The target is a DUF6916 domain-containing protein from a Saprospiraceae bacterium.

Target sequence: MNIATFQELVGQEFKVTFSEEHEYMLTLAKVLEGNPIPELELEPYTLEFIGDVDSPVYSQGSFVVNHEKLGDMTLFLIPRQPDKNGIYYDCIVS

Starting minibinder sequence: SAEEIAEKLREAFEYGKENGPEALEEVIKEFVEIAKEIYEMDDEKMQKIFYNEAKSMFLYLLKLLQ

The predicted pose of the binder on its target:
Amino acid sequence: MNIATFQELVGQEFKVTFSEEHEYMLTLAKVLEGNPIPELELEPYTLEFIGDVDSPVYSQGSFVVNHEKLGDMTLFLIPRQPDKNGIYYDCIVS
Amino acid sequence: SAEEIAEKLREAFEYGKENGPEALEEVIKEFVEIAKEIYEMDDEKMQKIFYNEAKSMFLYLLKLLQ
């Protein structure tokens, strides 16, 4: 899946299933280009998701993420330090 | 086992986060050894999941060094 697909969806909500009956809507806030790694034939990019500041913070893991246009995806989400705006998760795609 | 691989990945990742650039060479060696274990798994679905997780962890650690 290429970076442009996610760039078109910035600002939209994705449904993340952290566990049975613990589904949260996270907003795709940014898509950040990474540095290419030609030795590994990788062109990584980062998806930044933001959840409601009042929601629980989940440990890193692979979770099912859904968007109406993309369907179900399994993404590895890494939490970052929350701030007043919300709880941040990074997903590196390559 | 799948549980053992998951624990090794988590430990290597946390070690890399805590120790930064000084640990990178050692974390790379550990990820290589874990990748060999993943490659030999009988469960193709779990093999793909762990491989993707290991790659994501490695790329995240590289990003922290930038």

All structures here come from a model, and every effect on binding is predicted from those structures rather than measured.

Q: What does Ser56Gly/Tyr60Arg, in the binder's third helix, do to the starting design?

A: The modelled interface deteriorates sharply. Originally, Ser56 rests against the target's Phe76, and Tyr60 lies across its Ile78, Asp90 and Ile92, all on strands. The variant cannot be placed on the target with confidence. Glycine removes a side chain and tends to loosen a helix, while arginine brings a charge to a largely hydrophobic patch. Either could be responsible, and the starting design remains the current lead.

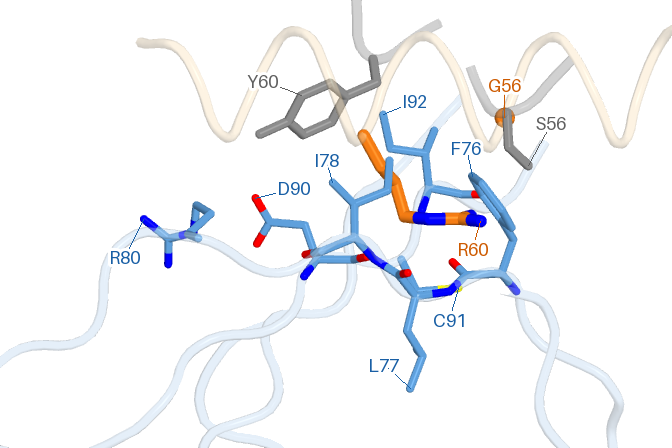
Ser56Gly/Tyr60Arg is laid onto the earlier pose near target Phe76, Ile78, Asp90 and Ile92, with old side chains gray, new ones orange and target residues blue. Dashes in these pictures mark polar contacts in a single prediction; the discussion ignores those that don't recur across predictions.

Q: What happens with Gln66Asn, at the binder's C-terminus?

A: The modelled interaction gets stronger. Gln66 forms a hydrogen bond with the target's Asn35, which the shorter Asn66 only grazes. Elsewhere, binder Leu59 gains contact with target Leu42. The shorter amide may let the end of the helix settle differently, trading a peripheral hydrogen bond for hydrophobic packing. This variant becomes the current lead.

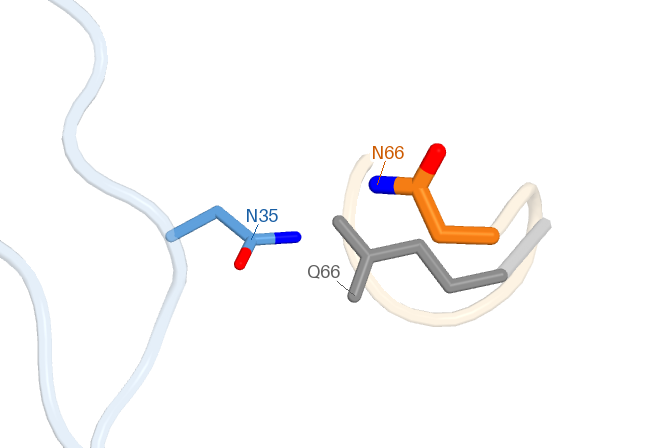
Gln66Asn is shown beside the target's Asn35.

Q: And if the same position is shortened again, with Asn66Ala?

A: This is predicted to weaken binding. The light touch of Asn66 on target Asn35 disappears, and alanine finds no lasting partner. Shorter is therefore not always better here: a compact polar group may suit this edge of the site. Asn66 stays.

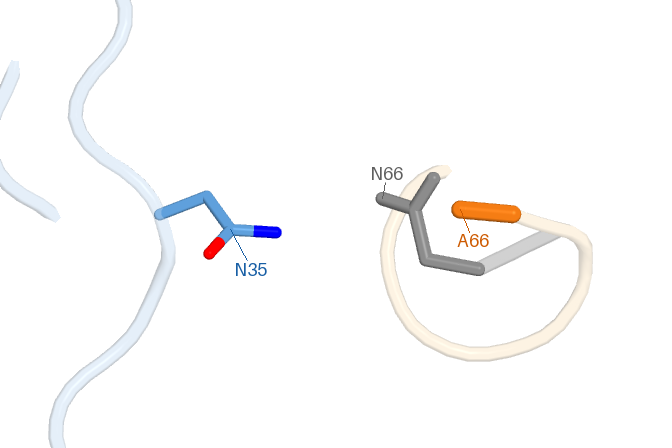
Asn66Ala is shown with target Asn35.

Q: How does Leu62Trp, late in the third helix, fare?

A: It is predicted to be strongly deleterious. Leu62 just brushes Ile37 in a target loop, and with tryptophan the model finds no reliable binding arrangement. A light contact need not mean there is room to spare, and the large, rigid indole may crowd the loop or the binder's own helices. Leucine is kept.

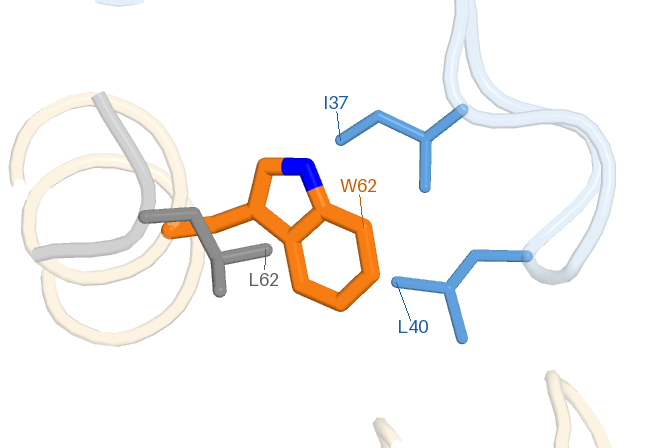
Leu62Trp is shown near target Ile37 and Leu40.

Q: What comes of Arg10Phe/Glu53Arg/Lys63Val, spread over the first and third helices?

A: The modelled interaction gets much weaker. In the current lead, Arg10 skims the target's Gln60, and Lys63 skims its Thr46 and Ile92. Glu53 is more engaged, hydrogen bonding to target Ser62 and leaning against Phe76. The variant has no dependable docked position. Reversing the charge at 53 is a plausible cause, since arginine cannot accept a hydrogen bond as a carboxylate does, but the three effects cannot be separated. None is retained.

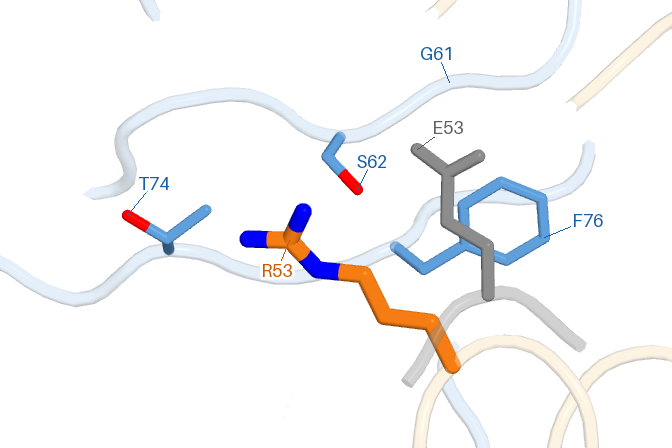
The Glu53Arg mutation is shown with target Ser62, Thr74 and Phe76.

Q: What is the effect of Ser56Tyr, in the middle of the third helix?

A: A large loss of binding is predicted. The small Ser56 sits against target Phe76, and once it becomes tyrosine the placement of the binder is uncertain. Pairing two aromatic rings can be favorable, but the helix probably lies too close to the target to admit another ring. The earlier glycine variant suggests no benefit from shrinking this residue either, though a second mutation clouds that comparison. Ser56 remains.

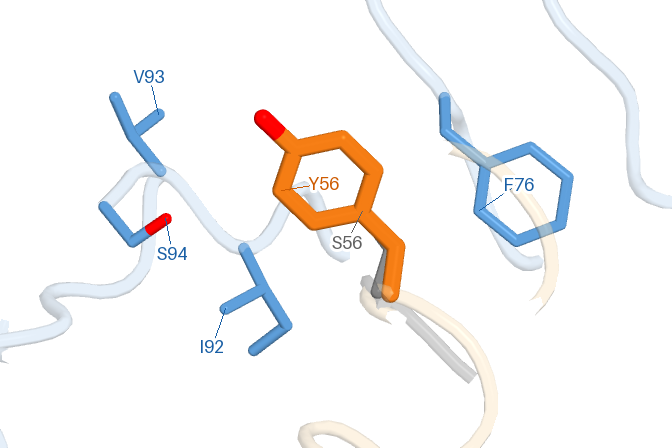
Ser56Tyr is shown among target Phe76, Ile92 and Ser94.

Q: Where does Phe13Leu/Glu53Lys/Met57Asn, again in the first and third helices, take the design?

A: The modelled interface deteriorates severely. Binder Phe13 normally nestles against target Gln60 and Ile78, while Glu53 and Met57 both contact Phe76 and Glu53 also bonds to Ser62. No convincing complex emerges after the change. A smaller hydrophobic group at 13, a reversed charge at 53 and a polar amide at 57 could each spoil the fit. The current lead is unchanged.

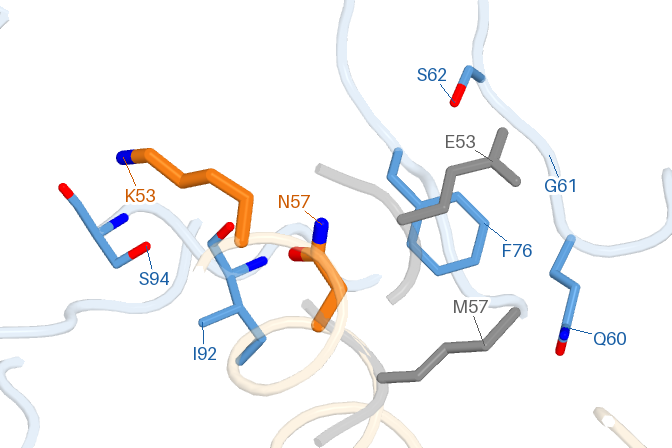
Glu53Lys and Met57Asn are laid onto the earlier pose near target Gln60, Ser62 and Phe76.

Q: What about Glu14Asp/Asn19Lys, both in the first helix?

A: The pair is predicted to strengthen binding. Glu14 has a marginal contact with target Gln60 that Asp14 does not maintain, and position 19 has no regular target partner as either residue. The contacts do not explain the gain, although the added positive charge might complement this acidic target. Both mutations enter the current lead, with the credit unassigned.

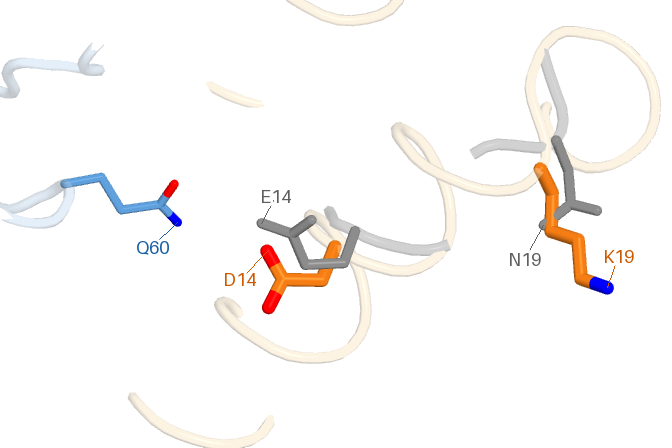
Glu14Asp/Asn19Lys is shown with target Gln60.

Q: How does the design respond to Ser1Leu/Lys17Leu, at the N-terminus and in the first helix?

A: The modelled interaction becomes far weaker. Position 1 makes no persistent target contact before or after, and Leu17 loses the faint contact of Lys17 with target Gln60. Binder Tyr60 picks up contact with target Asp90, so the contacts give little reason for so large a drop. Leucines at what are probably exposed positions may be unfavorable. Both are discarded.

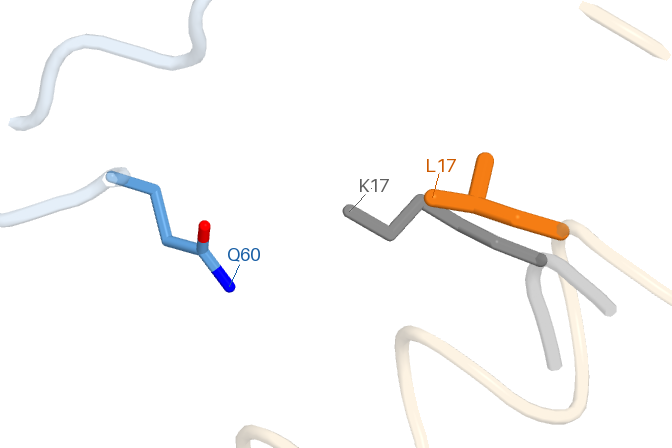
Lys17Leu is shown near target Gln60.

Q: What follows from Phe13Glu/Glu53Val/Met57Phe, in the first and third helices?

A: The combination is predicted to be highly deleterious. The model can no longer settle on where the binder sits. Glutamate puts a charge where Phe13 met target Gln60 and Ile78, valine cannot reproduce the hydrogen bond from Glu53 to Ser62, and a rigid ring replaces the flexible Met57 beside Phe76. Any of these might be enough, and the current lead stands.

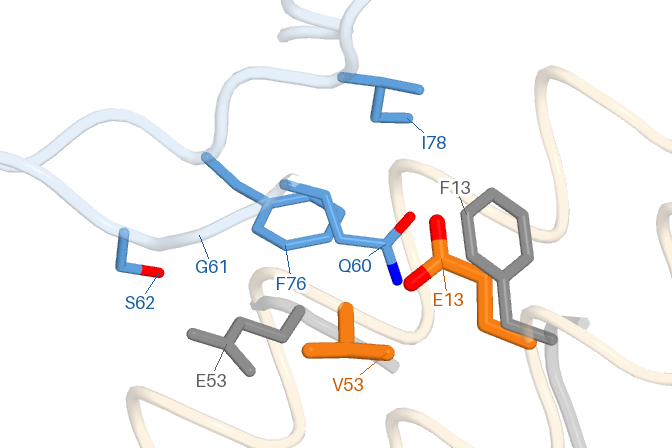
Phe13Glu and Glu53Val are laid onto the earlier pose with target Gln60, Ser62, Phe76 and Ile78.

Q: What does Glu53Met do on its own?

A: It is predicted to weaken binding greatly. Glu53 offers both a hydrogen bond to target Ser62 and a flank against Phe76. Methionine has similar reach and could in principle supply the packing, yet the binder loses its well-defined placement. This isolates position 53 and suggests that the carboxylate matters, which also fits the variants carrying arginine, lysine or valine there. Glu53 is retained.

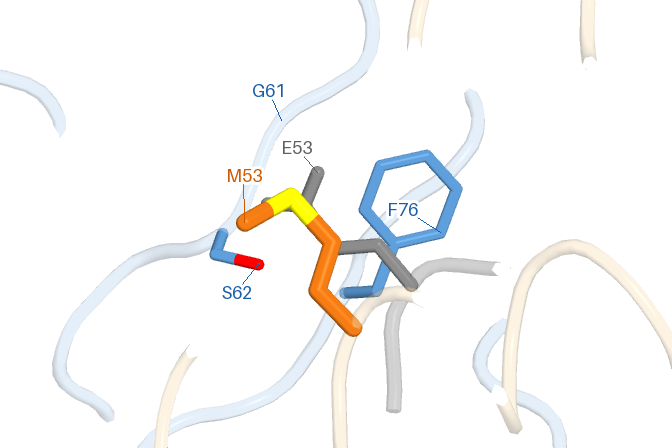
Glu53Met is shown beside target Gly61, Ser62 and Phe76.

Q: What is the result of Arg10Asn, in the first helix?

A: The modelled interface improves. Arg10 only glances off Gln60 in a target loop, whereas Asn10 lies against it and forms a hydrogen bond. Binder Asp14, one helical turn away, now hydrogen bonds to Gln60 as well. The glutamine amide can both donate and accept, and short polar side chains seem to meet it better than a long, mobile arginine. Asn10 joins the current lead.

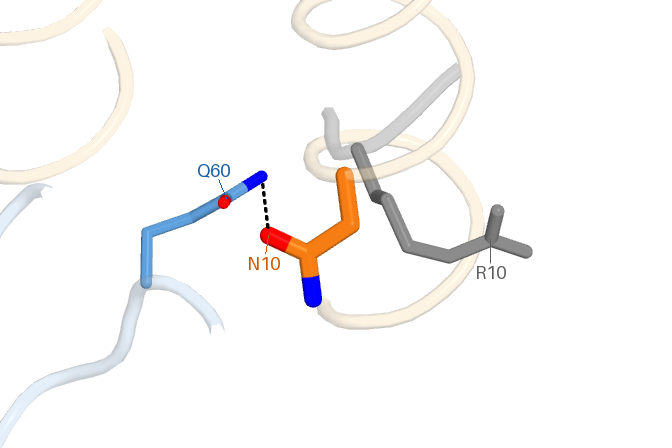
Arg10Asn is shown with target Gln60.

Q: How does Ala35Gly/Lys45Tyr/Gln47Lys, in the second and third helices, turn out?

A: The modelled interaction gets weaker. None of the original residues contacts the target consistently, and among the replacements only Tyr45 reaches it, lightly touching Thr74. That does not account for the decline. Glycine may destabilize the second helix, but its effect is not isolated. The variant is set aside.

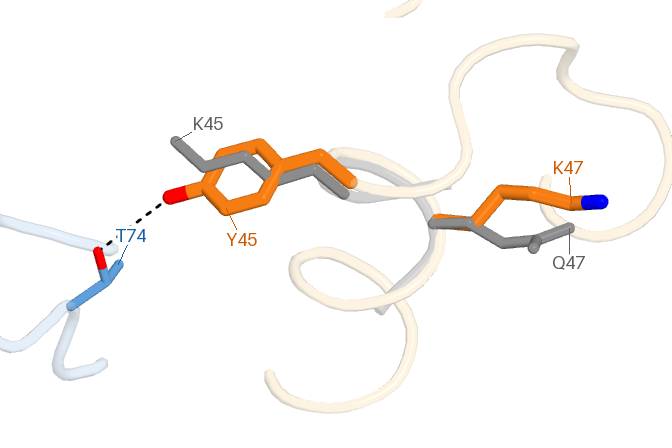
Lys45Tyr and Gln47Lys are shown with target Thr74.

Q: What does Ile28Ala, in the second helix, change?

A: It is predicted to be essentially neutral. Neither isoleucine nor alanine keeps contact with the target, and the modelled binder appears to tolerate the lost bulk. With no clear gain, the current lead keeps Ile28.

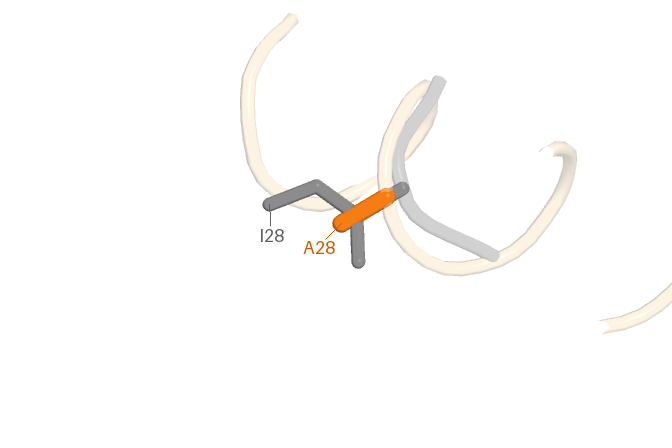
Ile28Ala is shown with no target residue close enough to draw.

Q: And Gly16Ala, in the first helix?

A: The modelled interface deteriorates markedly. Neither residue has a stable target contact, so any explanation is indirect. Alanine usually favors a helix, but if the binder's helices meet tightly here, even a methyl group could displace the nearby residues that face the target. Gly16 stays.

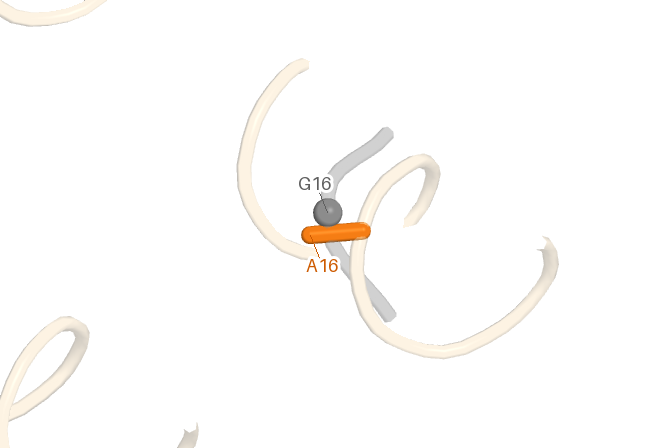
Gly16Ala is shown with no target residue within drawing range.

Q: What happens with Lys48Ala, early in the third helix?

A: Predicted binding becomes much weaker. Position 48 has no sustained target contact in either form, leaving the loss unexplained by contacts. The lysine might support the binder's own structure or attract the acidic target at a distance. It is kept.

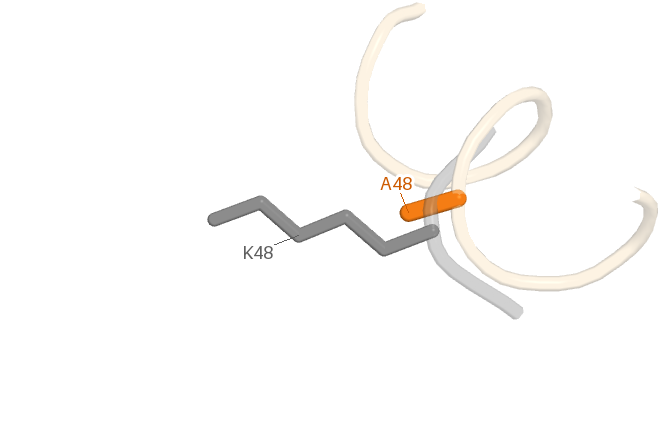
Lys48Ala is shown without target residues, as none is near enough.

Q: What do we get from Tyr39Ala/Phe50Leu/Leu65Ser, in the second and third helices?

A: Together they are predicted to be beneficial. None of these positions holds a target contact before or after, so the gain has no direct explanation at the interface. Smaller side chains may let the helices adjust, but no single mutation can be credited. All three are carried forward.

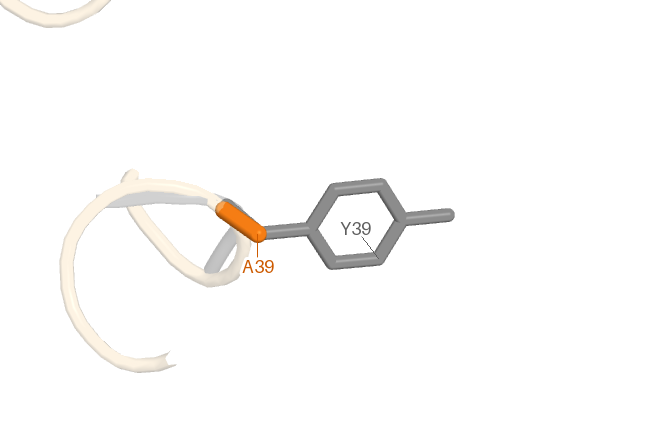
Tyr39Ala is shown with no target residue nearby to draw.

This last variant is the best overall, with a confidently modelled interface and far stronger predicted binding than the starting design. It carries Arg10Asn/Glu14Asp/Asn19Lys/Tyr39Ala/Phe50Leu/Leu65Ser/Gln66Asn.

Final sequence: SAEEIAEKLNEAFDYGKEKGPEALEEVIKEFVEIAKEIAEMDDEKMQKILYNEAKSMFLYLLKLSN

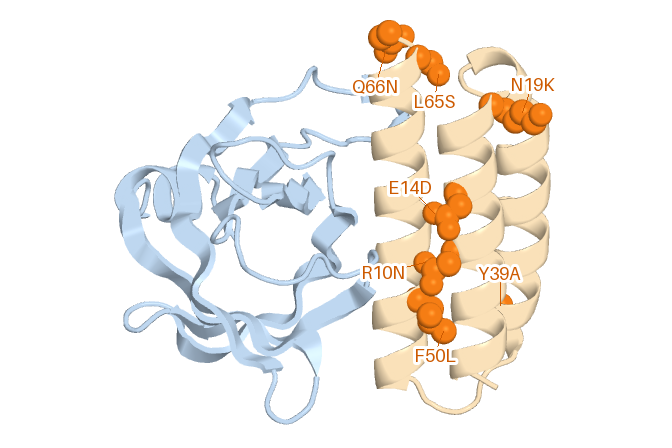
The whole final complex is shown with the target pale blue, the binder pale orange and side chains that differ from the start as orange spheres.

What, then, does this target want from a binder? The predictions favor a helix laid over its largely hydrophobic strands. Binder Ile49 meets target Thr74, a small Ser56 and a flexible Met57 meet Phe76, Leu59 meets Leu42 and Ile92, and aromatic Tyr60 covers Ile78 and Ile92. From the first helix, Phe13 adds a ring against Gln60 and Ile78. Most of these preferences rest on the modelled contacts or on combined mutations.

Around that patch, the predictions favor well-placed polar groups: the Glu53 carboxylate for target Ser62, short Asn10 and Asp14 side chains for Gln60, and Lys55, which bonds to Ser94 and lies along Leu42. They also prefer asparagine at binder position 66. They argue against large rings at 56 and 62, against replacing Glu53, and against alanine in place of Gly16 or Lys48, which matter in the model despite making no lasting contact with the target.